Researcher: The target is 3-hydroxyacyl-[acyl-carrier-protein] dehydratase FabZ from Rhizobium rhizogenes.

Target sequence: MTEDAKTSLSSADIIEIMKLLPHRYPFLMVDRIIEIDSDNSAIGIKNVTANEPQFTGHFPGSPIMPGVLLIEGMAQTAGAICARKDGIGGNLVYFMTIDNARFRKPVVPGDRVEFHVVKQKQRGTIWKFHCDAKVDGSVVAEADIGAMIVRKDPDQA

Starting minibinder: GRPPSENEQQLKDMAEFYEEEGKEEAAKLVEDYLKKNKHFTSSSVRRVAKQVFKFIFPDLFYLFFS

This is the structural model for those sequences.
């Protein structure tokens, strides 16, 4: 039995995430990424708090994290590790497909959400990830997300 | 001379990805754009991506692109 099973997986704090992704308040949905295995898999962390602006409207008196923002957090986690691998940060991430989406349990302020993303395939700057959102070990949402990285800057061709 | 733009290649990759995913109408939209146009910018790629997403997920489009 080798002792190398603790192969050190990397992490990214919010400063690095902000270099990798163009998203900012109020649409940046990942505070930290842990257990990064290159661009193959990772766990994004979102601490859901009562101060977030979506809760003024979703829903007044009954704050519930919108399911589409859970999907967004999964996509941001996947996009960040792909950008990190390629050394290309700050570009836009555009959805191409969202398949097999299920929302199993509500997420509320106080929840620490884990976005578990596993790459299924890639073609150039287009990728597809299988994604689960978990709270306290339970799957609260899932989806298969296809997206691409799109440059912000003027073309050079 | 420069090689074909990254934006043109990205549009080709989009069409192929959609074809692999069984999204024939989405793939055709991208393929038609490639046939009608000769100059491809990052703005073109973003516009095509939005149009195709709206076609596939019309009810979700306004949640992600509005």
């Amino acid at each position: 039995m080798t002792e190398d099973a603790k192969t050190s997986l990397s992490s990214a704090d919010i400063i690095e995430i902000m270099k990798l992704l163009p998203h900012r308040y109020p649409f940046l949905m990942v505070d930290r990424i842990i257990e990064i295995d290159s661009d193959n898999s990772a766990i994004g962390i979102k601490n859901v708090t009562a101060n977030e602006p979506q809760f003024t409207g979703h829903f007044p008196g009954s704050p519930i994290m919108p399911g589409v923002l859970l999907i967004e957090g999964m996509a941001q986690t996947a996009g960040a590790i792909c950008a990190r691998k390629d050394g290309i940060g700050g570009n836009l991430v555009y959805f191409m497909t969202i398949d097999n989406a299920r929302f199993r349990k509500p997420v509320v302020p106080g929840d620490r959400v884990e976005f578990h993303v596993v790459k299924q395939k890639q073609r150039g700057t287009i990728w597809k990830f299988h994604c689960d959102a978990k709270v306290d070990g339970s799957v609260v949402a899932e989806a298969d997300i296809g997206a691409m990285i799109v440059r912000k800057d003027p073309d050079q061709a | 001379g420069r090689p074909p733009s990254e934006n043109e290649q990205q549009l080709k990759d989009m069409a192929e990805f959609y074809e692999e995913e069984g999204k024939e109408e989405a793939a055709k939209l991208v393929e038609d754009y490639l046939k009608k146009n000769k100059h491809f910018t990052s703005s073109s790629v973003r516009r095509v991506a939005k149009q195709v997403f709206k076609f596939i997920f019309p009810d979700l489009f306004y949640l992600f692109f509005s």

All structures and substitution effects here are computed predictions, not measurements. What does F57H do in the binder?

Modeller: It is predicted to be beneficial. Like phenylalanine, histidine in this loop rests against the target's T97 and I98, but it also hydrogen-bonds to the I98 backbone. A ring with polar atoms seems to suit this strand. The variant becomes the incumbent.

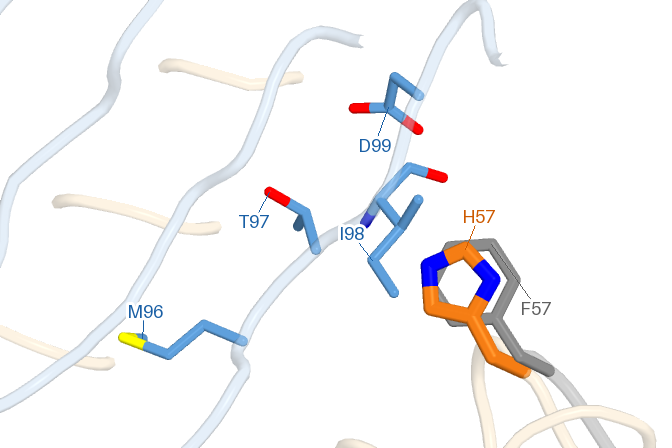
F57H beside target residues M96 to D99, with the old side chain gray, the new one orange and the target blue. The close-ups each come from a single predicted structure, whose polar contacts are dashed; a bond that most other predictions lack is treated as absent in the text.

Researcher: What about E20D, A49G, K50F and F53P together?

Modeller: The variant is predicted to bind far worse, and cannot be placed reliably. In the incumbent, E20 forms salt bridges with target K121 and R123, while F53 lies against target F95, M96 and I98. Glycine and proline could destabilize the third helix, though no substitution is isolated.

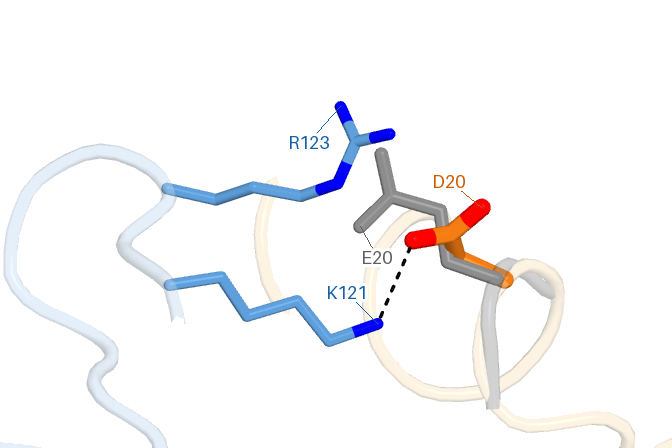
E20D with target K121 and R123.

Researcher: And M14F, in the first helix?

Modeller: That is predicted to be strongly deleterious. Both side chains touch target M96, I126 and M148, so the contacts alone don't explain it. A rigid ring may fit this hydrophobic patch less well than flexible methionine.

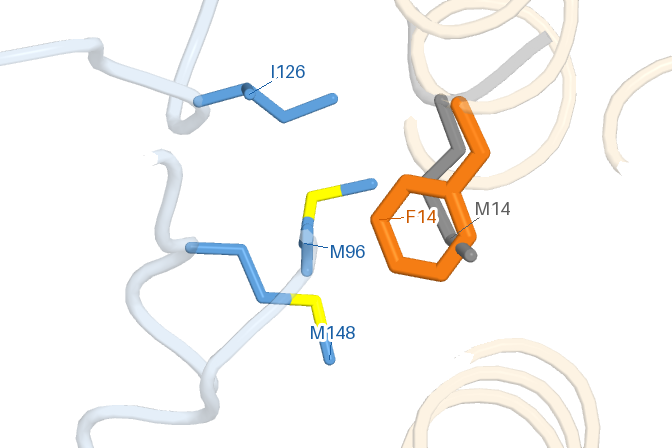
M14F among target M96, I126 and M148.

Researcher: How does E6D with F65N fare?

Modeller: Predicted binding is worse. The shorter D6 loses the salt bridge to target R151, and N65 only grazes target Y94, where phenylalanine packed. Neighboring contacts shift too, so either substitution could be responsible.

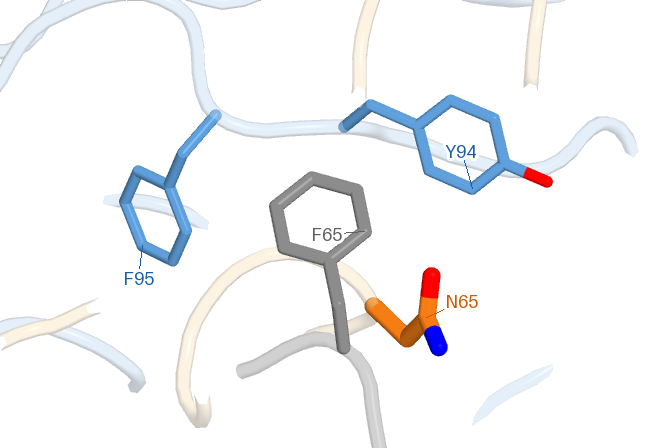
F65N near target Y94 and F95.

Researcher: What happens with A49I and L63Y?

Modeller: This pair is predicted to bind better and is carried forward. In the third helix, alanine scarcely reached target Y94 and M148, whereas isoleucine sits against both. Y63 keeps leucine's contact with target V68. Filling space at position 49 plausibly outweighs a few contacts lost elsewhere, but the substitutions aren't separated.

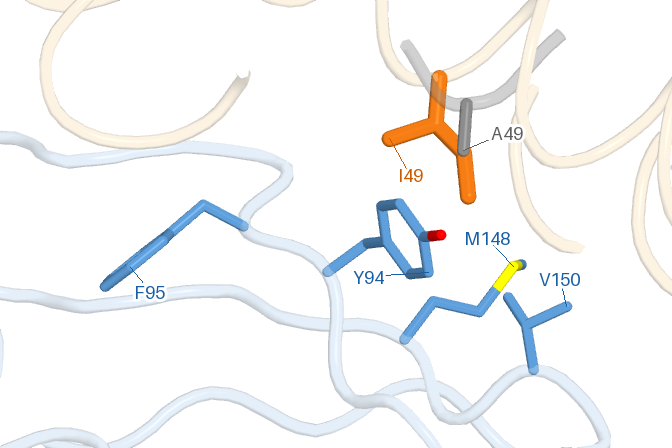
A49I with target Y94, F95, M148 and V150.

Researcher: Next, E16Q, E21L, R46N and Y63S?

Modeller: The combination is predicted to be strongly deleterious. Neutralizing the glutamates removes salt bridges from position 16 to target R123 and from position 21 to target K121 and K128. N46 also loses arginine's contact with target V150, while S63 still touches target V68. Poorer charge pairing is a likely contributor.

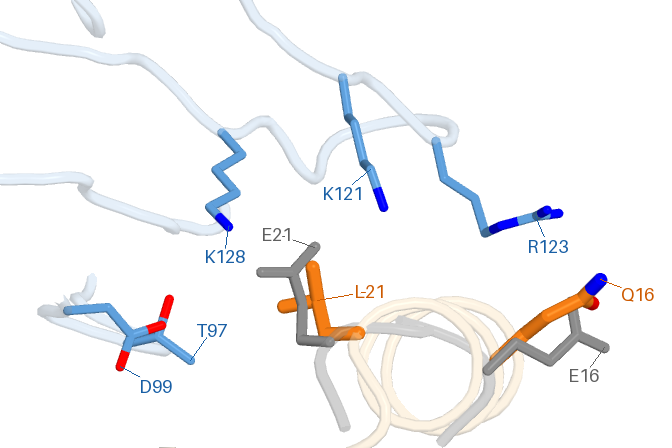
E21L and E16Q near target D99, K121, R123 and K128.

Researcher: And E20I with F65V?

Modeller: Much worse binding is predicted, with no dependable placement on the target. Isoleucine cannot form E20's salt bridges, and valine lacks the ring that meets target Y94 and F95 in the incumbent. Either loss might matter.

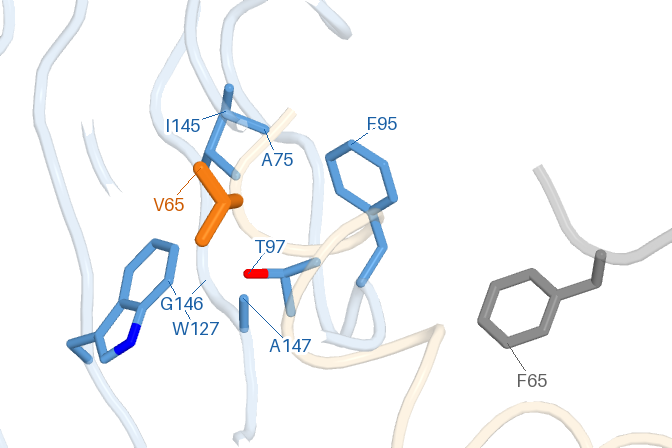
F65V, with the variant laid onto the earlier design's pose, near target residues including A75, F95, T97 and W127.

Researcher: What do F65Y and S66N do?

Modeller: They are predicted to be beneficial, giving a new incumbent. Tyrosine preserves the packing on target Y94 and F95 and adds a hydrogen bond to the F95 backbone. Position 66 has no stable contact either way, so tyrosine is the likelier cause, though it isn't isolated.

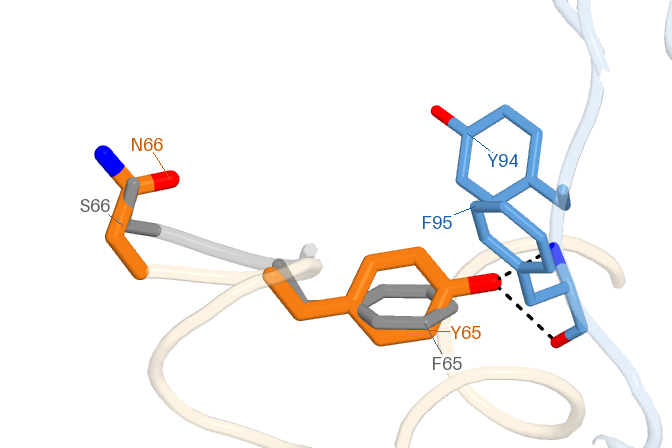
F65Y and S66N with target Y94 and F95.

Researcher: How about E20Q with I56F?

Modeller: That variant is predicted to bind far worse. Glutamine is glutamate's size but uncharged, and it only brushes target K121 and R123. F56 loses isoleucine's faint contact with target M96 and T97, and neighboring H57 leaves T97. Both lost charge and added bulk could contribute.

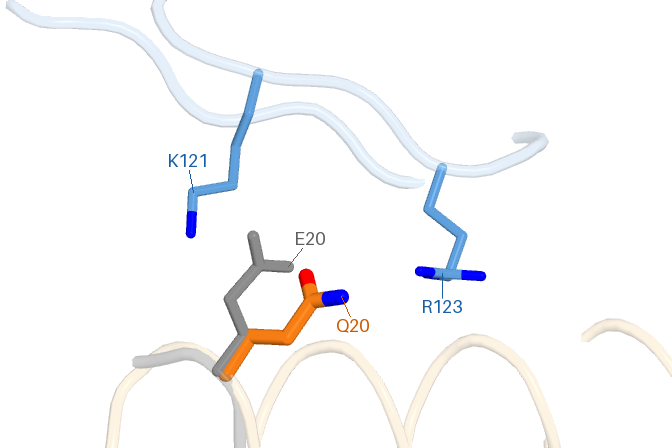
E20Q beside target K121 and R123.

Researcher: What of Q10R, D13L, K23R and F53Y?

Modeller: The predicted effect is strongly deleterious, and the binding arrangement becomes uncertain. In the incumbent, Q10 hydrogen-bonds to target T125, D13 touches target R123, and K23 pairs with target D99. Adding positive charge and removing negative charge near R123 may be unfavorable, as may a hydroxyl in F53's hydrophobic site.

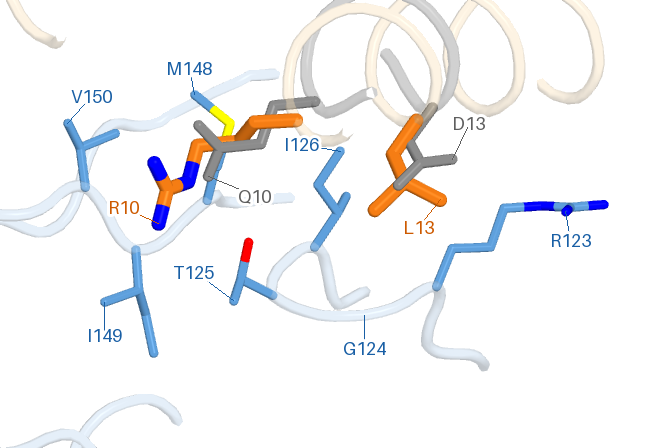
Q10R and D13L near target R123, T125, I126 and M148.

Researcher: And N7A, L29Q, E31R and F61Y?

Modeller: Together they are predicted to bind better, and all are kept. None of these positions holds a steady target contact in the incumbent or the variant, so contacts don't explain the gain. An effect on the binder's own fold is possible.

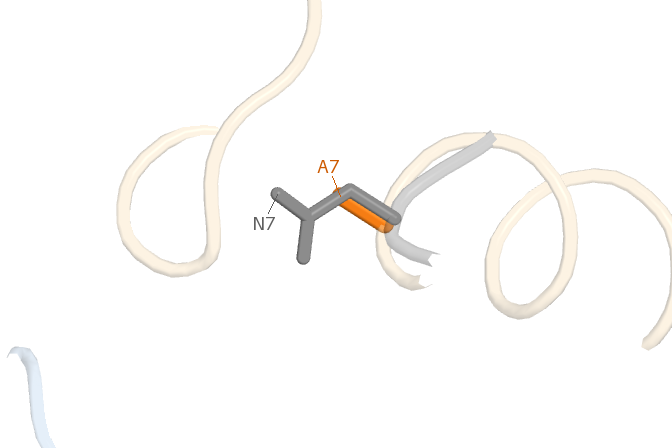
N7A, with no target residue close enough to draw.

Researcher: What does R47F do?

Modeller: It is predicted to be neutral, so the incumbent stays. Although its neighbor R46 lies in the interface, position 47 engages the target with neither side chain.

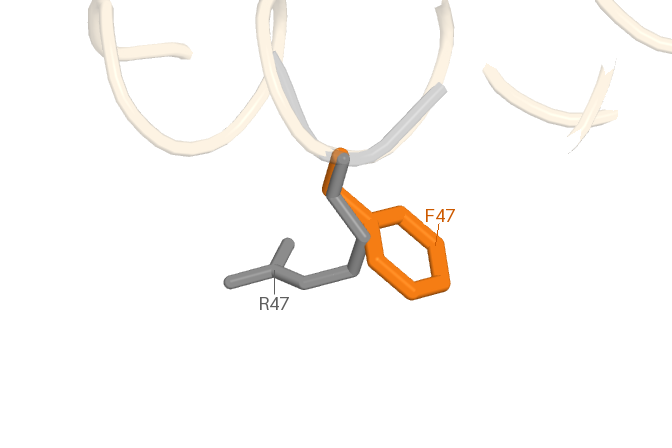
R47F, with no target residue near enough to show.

Researcher: How do D13S and Y65R fare?

Modeller: A large drop in binding is predicted. S13 still touches target R123, though without a negative charge. R65 gives up tyrosine's packing on target Y94 and F95 and its backbone hydrogen bond. That fits a preference for an aromatic residue there, but D13S may contribute.

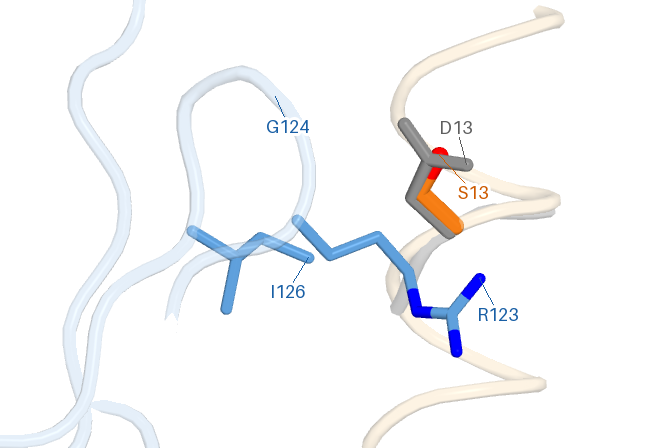
D13S near target R123, G124 and I126.

Researcher: What about R47F combined with D59E?

Modeller: The pair is predicted to be neutral and isn't kept. Neither position makes a lasting target contact. The binder's F64 gains a contact with target E72, without evident benefit.

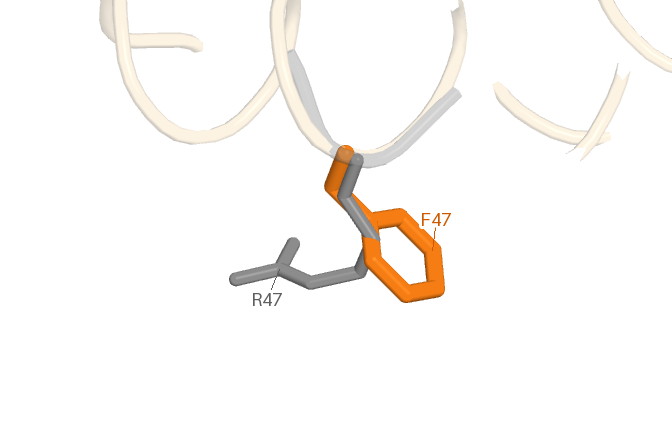
R47F, with no target residue within drawing range.

Researcher: And F55L?

Modeller: Predicted binding is essentially unchanged, and the incumbent stands. Neither side chain at this third-helix position settles against the target, so the ring seems dispensable.

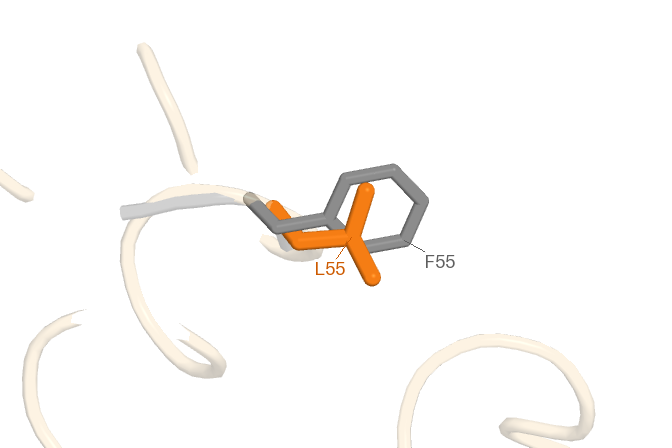
F55L, with no target residue nearby to draw.

Researcher: What about E24P with R47F?

Modeller: This too is predicted to be neutral and isn't adopted. Neither position engages the target. Proline may be tolerated because position 24 begins the second helix, where its missing backbone hydrogen matters little.

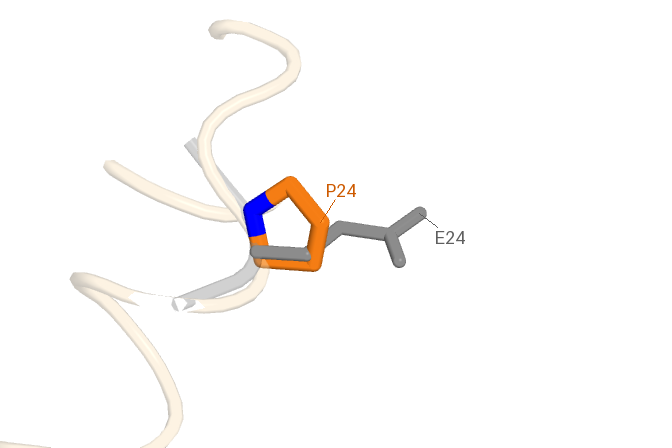
E24P, with no target residue close enough to show.

Researcher: What do Q10Y and E20W do?

Modeller: They are predicted to bind worse. Y10 packs against target M148 and V150 and hydrogen-bonds to the R151 backbone, but loses glutamine's bonds to T125 and the I149 backbone. W20 lies along target K121, Q122 and R123 without salt bridges, while the binder's F17 loses contact with K121 and K128. The new packing apparently doesn't repay these losses.

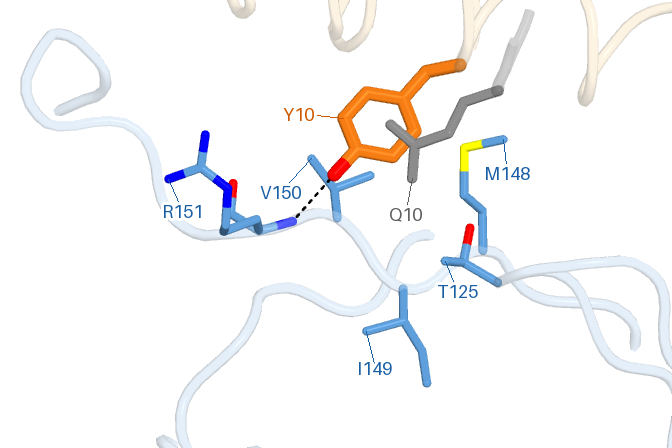
Q10Y with target T125, M148, I149, V150 and R151.

Researcher: Which design is best overall?

Modeller: The incumbent carrying N7A, L29Q, E31R, A49I, F57H, F61Y, L63Y, F65Y and S66N. It is predicted to bind far better than the starting design, with a confidently modelled interface.

Final sequence: GRPPSEAEQQLKDMAEFYEEEGKEEAAKQVRDYLKKNKHFTSSSVRRVIKQVFKFIHPDLYYYFYN

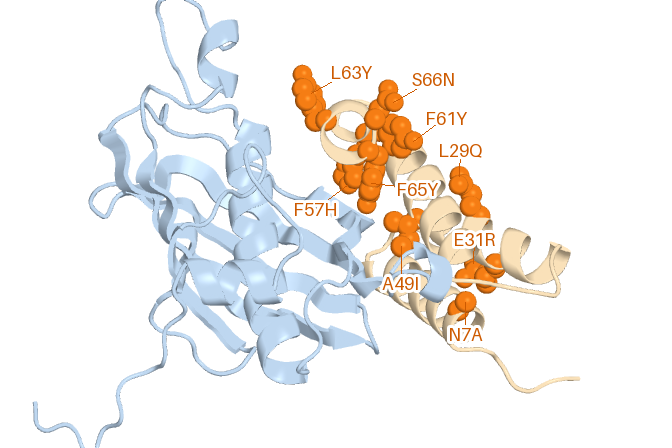
The final complex, with the target pale blue, the binder pale orange and side chains that differ from the start as orange spheres.

Researcher: What does this target want from a binder?

Modeller: The predictions favor hydrophobic packing across the target's Y94 to I98 strand and M148, supplied by the binder's M14, F17, Y18, I49, F53 and F64. Rings that also hydrogen-bond to that strand's backbone appear especially suitable, as with H57 and Y65. Alongside, the target's K121, R123 and K128 pair with the binder's acidic E20 and E21, and the binder's Q10 provides hydrogen bonds near target T125.

The predictions disfavor phenylalanine at binder position 14. Every variant that replaces E20 or removes the ring at 65 is also predicted to bind worse, although each carries other substitutions. Binder positions 24, 47, 55 and 59 tolerate the substitutions tried, without predicted gain.